The target is a DUF1918 domain-containing protein from Bacteria, and the binder is a nanobody.

Target sequence: MFAQVGDRIVVDGIHHEGDRRAGVITAVRHADGAPPYEVRWLDDGRKSLIFPGDEAEIEHSSPTGSKV

Starting nanobody sequence: QVQLQESGGGLVQPGGSLRLSCAASGSISSFASTGWYRQPPGKQREWVATIFKSGKLDYADSVKGRFAISRDNAKNTVYLQMNDLKPEDTAVYYCNAEDMSPGSWGQGTQVTVSS

No measured affinities support anything said here about binding; the structures and the outcomes alike are computed predictions.

## Asp58 and Pro102

Numbering runs sequentially along each chain. In the starting design, Asp58 in the nanobody's CDR2 forms a salt bridge with the target's Arg40, while Pro102 in CDR3 only grazes the target's Arg8. What happens with p.Asp58Phe/p.Pro102Leu?

Prediction: the variant is a far poorer predicted binder than the starting design, which remains the working design. Phe58 still lies against Arg40, but the salt bridge is gone, and so is the hydrogen bond from Lys56 to the backbone of Gly45. A likely reason is that an aromatic ring cannot replace a negative charge beside an arginine, though the two substitutions are not separated here.

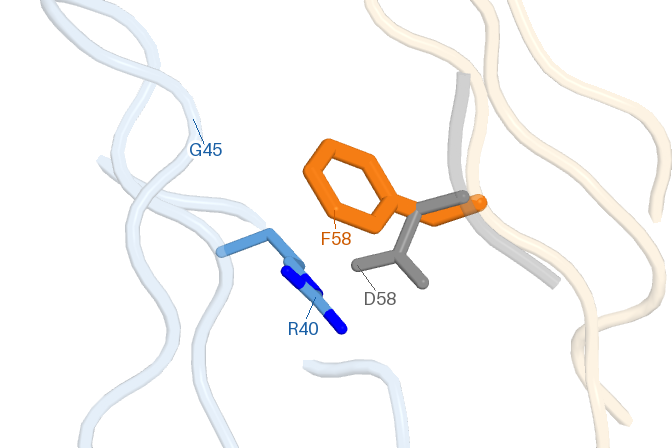
Close-up of p.Asp58Phe, with the old side chain in gray, the new one in orange and the target's Arg40 and Gly45 in blue. Throughout, dashed lines are the polar contacts of just the one model drawn; the discussion ignores those that don't recur across predictions.

## Glu98 to aspartate

Glu98, in CDR3, forms a salt bridge with the target's Arg8 and also lies against Val24 and Leu42. The substitution p.Glu98Asp keeps the negative charge on a side chain one carbon shorter. Is the charge enough?

Prediction: binding is greatly reduced, and the working design stays as it was. The model does not settle on a reliable placement for this variant, so its contacts cannot be read. One inference is that aspartate is too short to reach Arg8 and fill the same space.

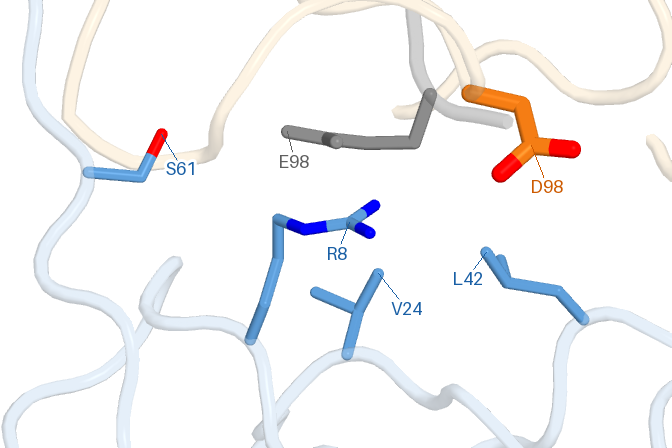
Close-up of p.Glu98Asp, laid onto the earlier design's pose, with the target's Arg8, Val24, Leu42 and Ser61.

## Asp58 and Ser101

Return to Asp58 and its salt bridge with Arg40, and add Ser101 in CDR3, whose backbone hydrogen-bonds to Arg8. What does p.Asp58Arg/p.Ser101Asn do?

Prediction: the variant scores far below the working design, which is kept. Again no trustworthy pose emerges, so the new contacts are unknown. Arginine facing arginine would be expected to repel, but this pair alone cannot say which substitution matters.

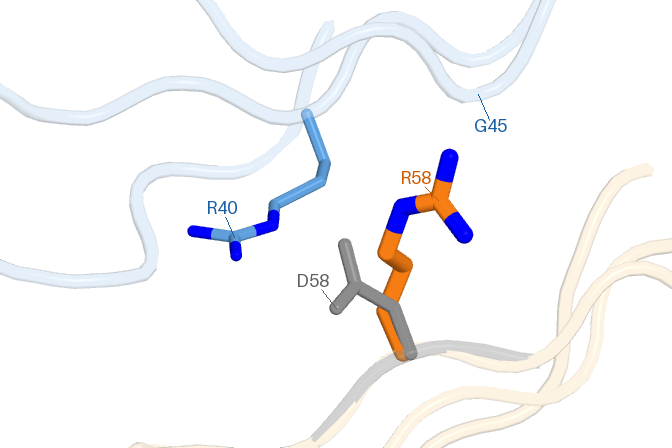
Close-up of p.Asp58Arg, laid onto the earlier design's pose, with the target's Arg40 and Gly45.

## Pro102 to glycine

Pro102 makes only slight contact with Arg8. Suppose its rigid ring is removed altogether, by p.Pro102Gly. Does the loop gain or lose?

Prediction: this is a better predicted binder, and Gly102 is carried forward into the working design. The contacts do not explain why: Gly102 touches Arg8 as lightly as proline did, and the backbone hydrogen bond from Ser101 to Arg8 is lost. Glycine's greater flexibility may let CDR3 settle more easily, but that is only an inference.

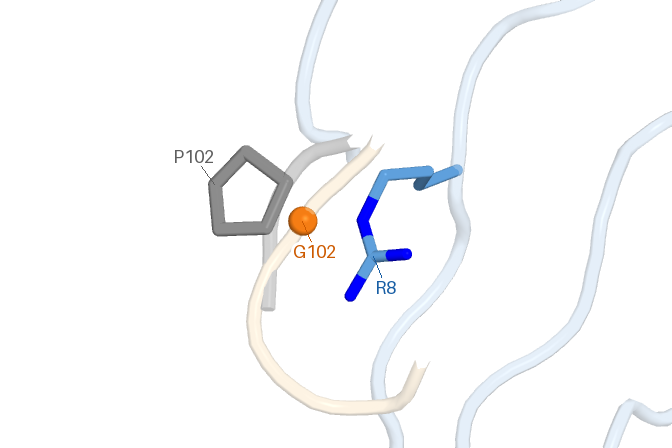
Close-up of p.Pro102Gly, with the target's Arg8.

## Lys56 to asparagine

The side chain of Lys56, in CDR2, hydrogen-bonds to the backbone of the target's Gly45. Can a shorter, uncharged polar residue do the job, as in p.Lys56Asn?

Prediction: the variant is predicted to bind more weakly, so Lys56 stays. Asn56 turns to Arg40, with a hydrogen bond and close packing, and the whole pose shifts. Tyr37 and Arg45, both framework residues, pick up some new contacts, but the hydrogen bonds from Arg45 to the backbone of Val5 and from Gln44 to the backbone of Ala31 disappear. Perhaps the shorter side chain cannot hold the original arrangement.

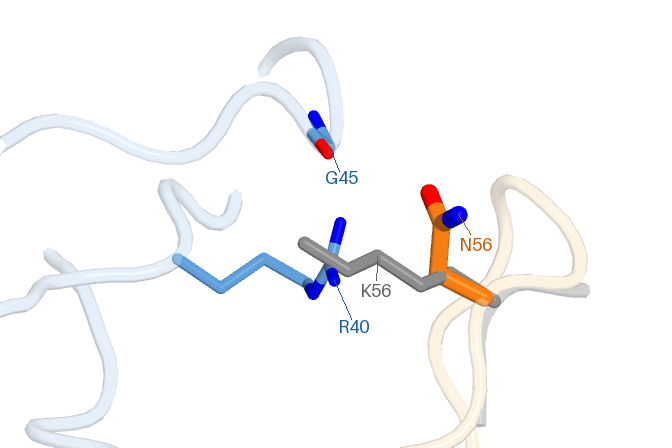
Close-up of p.Lys56Asn, with the old binder laid onto the new pose and the target's Arg40 and Gly45.

## Asp58 to arginine

Now p.Asp58Arg comes alone, in the design carrying Gly102. The old residue still has its salt bridge with Arg40. What does reversing the charge do?

Prediction: binding is reduced by a large margin, and Asp58 is retained. Arg58 sits close to Arg40, like charge near like charge. Phe52 loses its contact with Arg40, and the hydrogen bond of Lys56 moves from the backbone of Gly45 to that of Asp44. Repulsion between the two arginines is the probable cause.

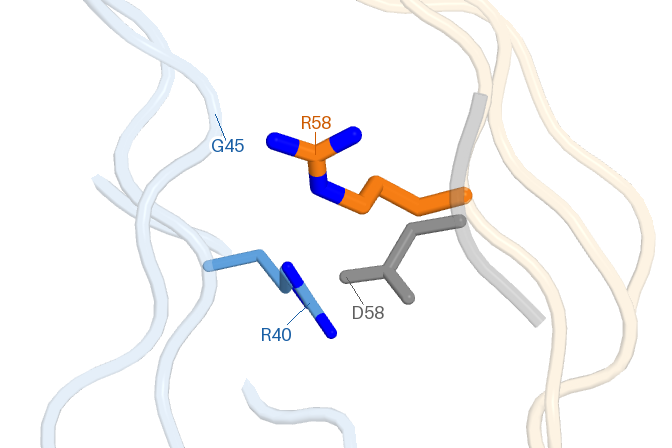
Close-up of p.Asp58Arg in the design with Gly102, with the target's Arg40 and Gly45.

## Ser30 and Ser101

Ser30, in CDR1, has no steady contact with the target, and Ser101 now lies only at the margin of Arg8. What follows from adding two positive charges, p.Ser30Arg/p.Ser101Arg?

Prediction: binding is essentially unchanged, and neither substitution is carried forward. Arg30 finds no steady partner, and Arg101 touches Arg8 as slightly as serine did. Side chains this loosely engaged probably have little to gain or lose.

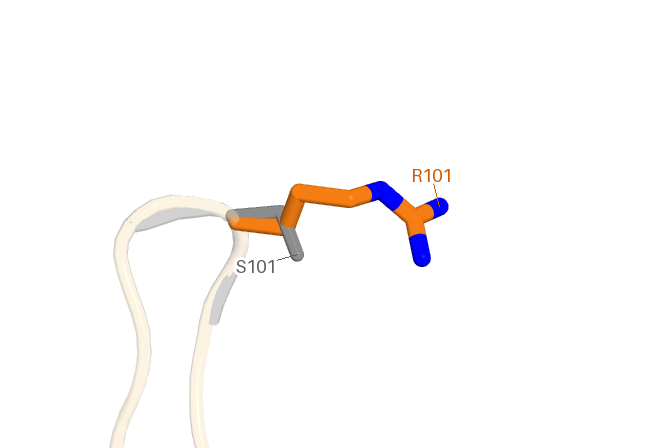
Close-up of p.Ser101Arg from the paired variant, with no target residue near enough to be drawn.

## Phe52 to tyrosine

Phe52, in CDR2, rests against the target's Arg40 and Gly45. The substitution p.Phe52Tyr keeps the aromatic ring and adds a hydroxyl. Does that small change register?

Prediction: the variant scores above the working design and replaces it, so Tyr52 joins Gly102. Tyr52 keeps its contact with Gly45 but not the one with Arg40, while Lys56 gains a hydrogen bond to the backbone of Asp44. The added polarity may suit this polar patch, although no hydrogen bond from the new hydroxyl is seen.

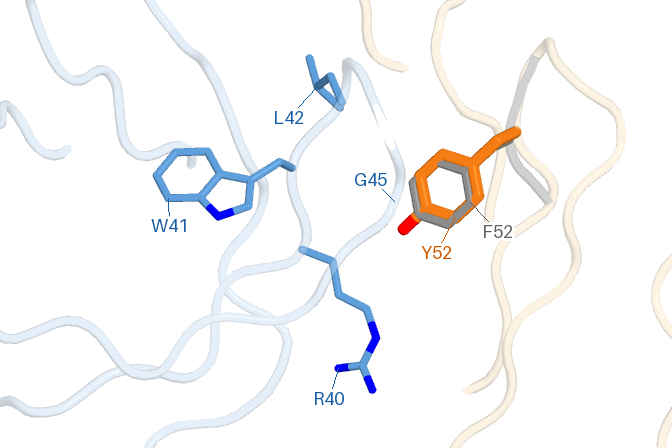
Close-up of p.Phe52Tyr, with the target's Arg40, Trp41, Leu42 and Gly45.

## Ser101 to arginine

Ser101 still makes only marginal contact with Arg8. What does p.Ser101Arg do without a partner substitution?

Prediction: there is no real change, and the working design keeps Ser101. Arg101 remains at the margin of Arg8. The two like charges might be expected to clash, but the contact is probably too loose for that to count.

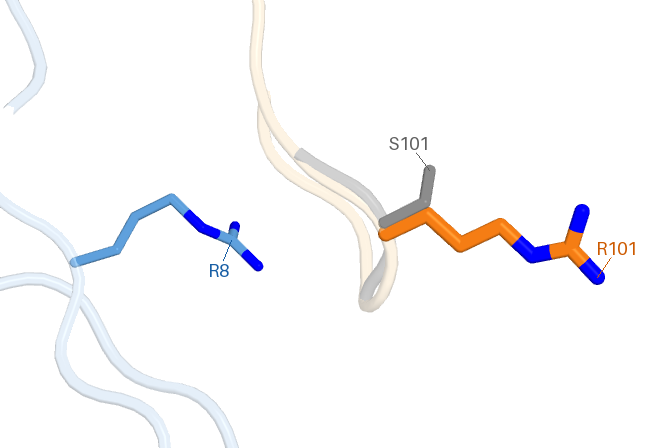
Close-up of p.Ser101Arg alone, with the target's Arg8.

## Asp99 to serine

Asp99, in CDR3, hydrogen-bonds to Arg8, but through its backbone rather than its acidic side chain. So what becomes of p.Asp99Ser?

Prediction: the variant binds about as well as the working design, which is left as it is. Ser99 makes the same backbone hydrogen bond to Arg8. Presumably the side chain matters little because the contact never depended on it.

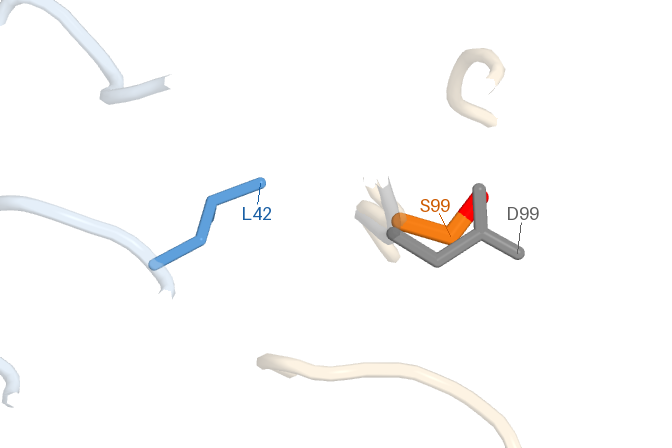
Close-up of p.Asp99Ser, with the target's Leu42.

## Ala32 to leucine

Ala32, in CDR1, nestles against the target's Leu42. Would a larger greasy side chain, p.Ala32Leu, fill the contact better?

Prediction: this is a much poorer predicted binder, and Ala32 is kept. The variant's placement is too uncertain for its contacts to be described. The likeliest inference is one of size: leucine may be too bulky for the space alanine occupies.

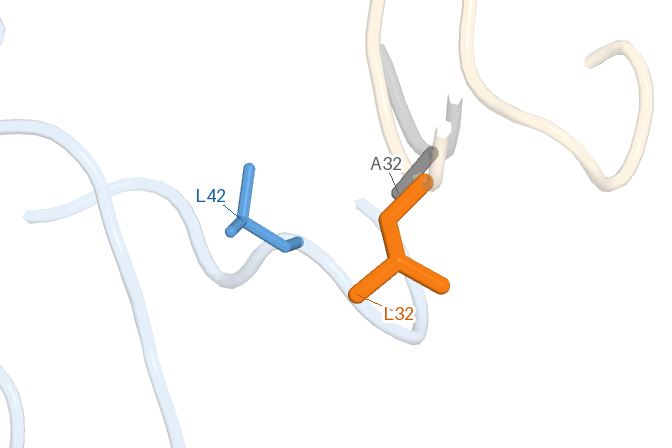
Close-up of p.Ala32Leu, with the target's Leu42.

## Lys56 to asparagine, beside Tyr52

With Tyr52 in place, the Lys56 side chain hydrogen-bonds to the backbones of both Asp44 and Gly45. How does p.Lys56Asn fare in this setting?

Prediction: the substitution is predicted to diminish binding strongly, and Lys56 remains. Asn56 keeps a hydrogen bond to the backbone of Gly45 and adds contacts with Arg40, but loses the one to Asp44. The pose shifts as before, with the same framework hydrogen bonds lost from Gln44 and Arg45. Once more, the shorter side chain seems unable to support the original pose.

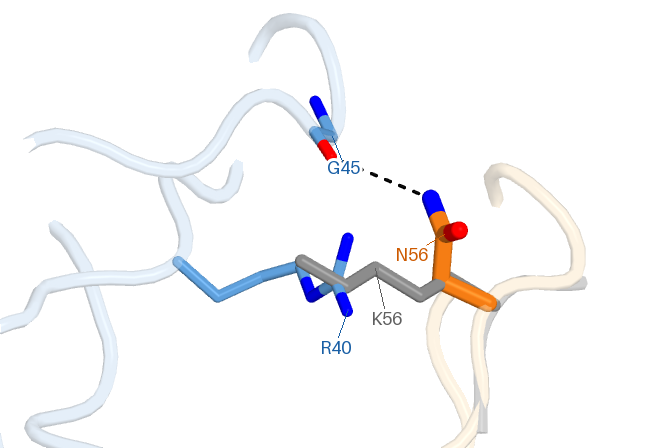
Close-up of p.Lys56Asn in the design with Tyr52, with the old binder laid onto the new pose and the target's Arg40 and Gly45.

## Asp58 to arginine, beside Tyr52

Asp58 still pairs with Arg40. Does the Tyr52 background alter the effect of p.Asp58Arg?

Prediction: the variant is predicted to bind far more weakly, and the working design stands. Arg58 hydrogen-bonds to the backbones of Asp44 and Gly45, but Lys56 loses its own bonds to both, and Arg58 again crowds Arg40. The new hydrogen bonds apparently do not offset the like charges.

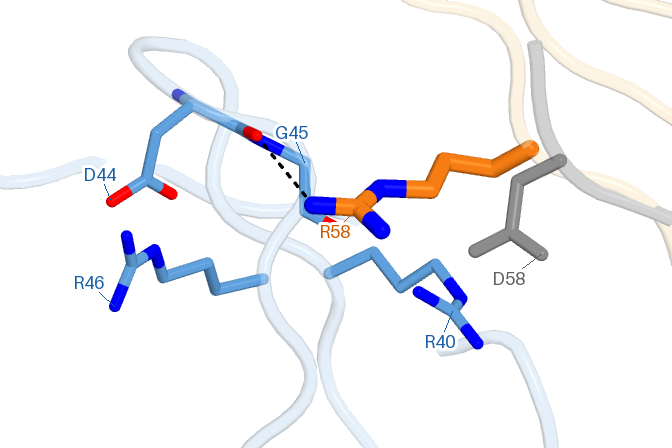
Close-up of p.Asp58Arg in the design with Tyr52, with the target's Arg40, Asp44, Gly45 and Arg46.

## Thr34 and Ser104

Neither Thr34 in CDR1 nor Ser104 in CDR3 has a steady contact with the target. Can p.Thr34Leu/p.Ser104Gln matter at all?

Prediction: binding is improved, and both substitutions enter the working design. Neither new side chain touches the target steadily. Gly102 gains a backbone hydrogen bond to Arg8, while Lys56 loses its bond to the backbone of Asp44. The contacts do not account clearly for the gain, and the two substitutions cannot be credited separately.

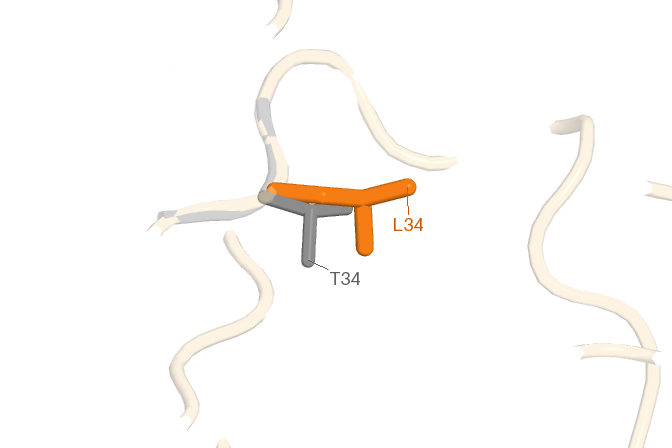
Close-up of p.Thr34Leu, with no target residue near enough to be drawn.

## Glu98 to phenylalanine

Glu98 combines its salt bridge to Arg8 with contacts to Val24 and Leu42. If the surroundings are partly greasy, what does p.Glu98Phe achieve?

Prediction: the variant scores far below the working design, so Glu98 stays. Phe98 lies against Arg8, Val10, Ala22 and Leu42, but in a different overall pose. The loss of the negative charge opposite Arg8 is the probable reason; additional greasy contact does not make up for it.

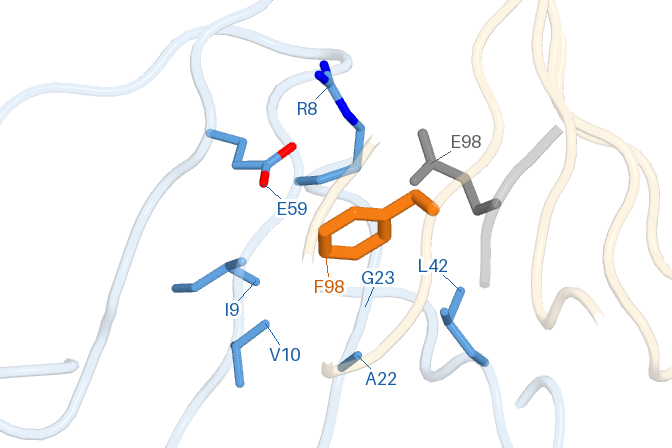
Close-up of p.Glu98Phe, with the target's Arg8, Ile9, Val10, Ala22, Gly23, Leu42 and Glu59.

## Ser33 to aspartate

Ser33, in CDR1, makes slight contact with Leu42. Given how Asp58 pairs with Arg40, is a second acid nearby, p.Ser33Asp, a help?

Prediction: binding is sharply reduced, and Ser33 is kept. Asp33 does form a salt bridge with Arg40, but Asp58 gives up that partner for the target's Lys47. Trp47 of the nanobody loses its contact with Arg40, and Lys56 its hydrogen bond to Gly45. Two acids probably compete for one arginine, upsetting an arrangement that already worked.

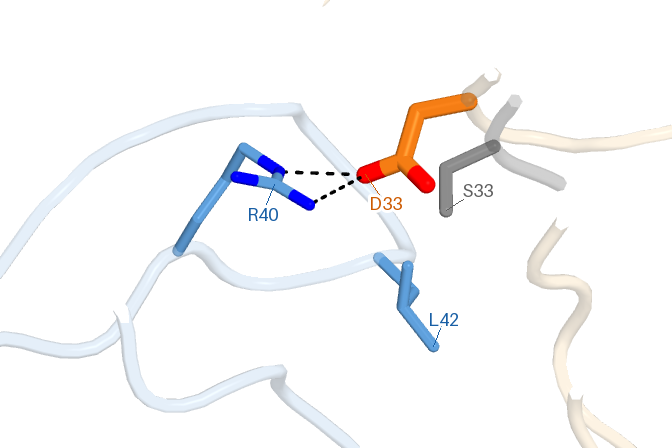
Close-up of p.Ser33Asp, with the target's Arg40 and Leu42.

## The final design

The overall best is the starting nanobody with p.Pro102Gly, p.Phe52Tyr and p.Thr34Leu/p.Ser104Gln, a far better predicted binder than the start.

Final nanobody sequence: QVQLQESGGGLVQPGGSLRLSCAASGSISSFASLGWYRQPPGKQREWVATIYKSGKLDYADSVKGRFAISRDNAKNTVYLQMNDLKPEDTAVYYCNAEDMSGGQWGQGTQVTVSS

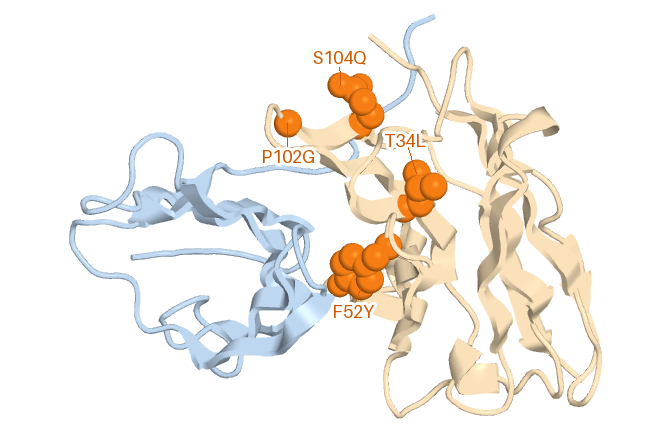
The whole final complex, with the target in pale blue, the nanobody in pale orange and the side chains that differ from the start as orange spheres.

## What this target wants from a binder

The predictions favor acids matched to the target's two arginines. Position 98 wants a negative charge with glutamate's length, facing Arg8: both the shorter acid and the aromatic ring do far worse. Position 58 wants aspartate for Arg40; arginine fails there in every setting, and phenylalanine does poorly in company with another substitution. A further acid at position 33 is best avoided, since it disturbs the existing pairing.

Around these, position 32 favors a small residue against Leu42, position 56 favors lysine's long reach to the backbone near Gly45, and position 52 favors tyrosine over phenylalanine. Framework residues Tyr37, Arg45, Trp47 and Trp105 also carry much of the modelled interface, but no substitution tests them.

CDR3 is more forgiving at its margins. Glycine is favored over proline at 102, while serine at 99 or arginine at 101 changes little. Leucine at 34 and glutamine at 104 help as a pair, for reasons the contacts leave open.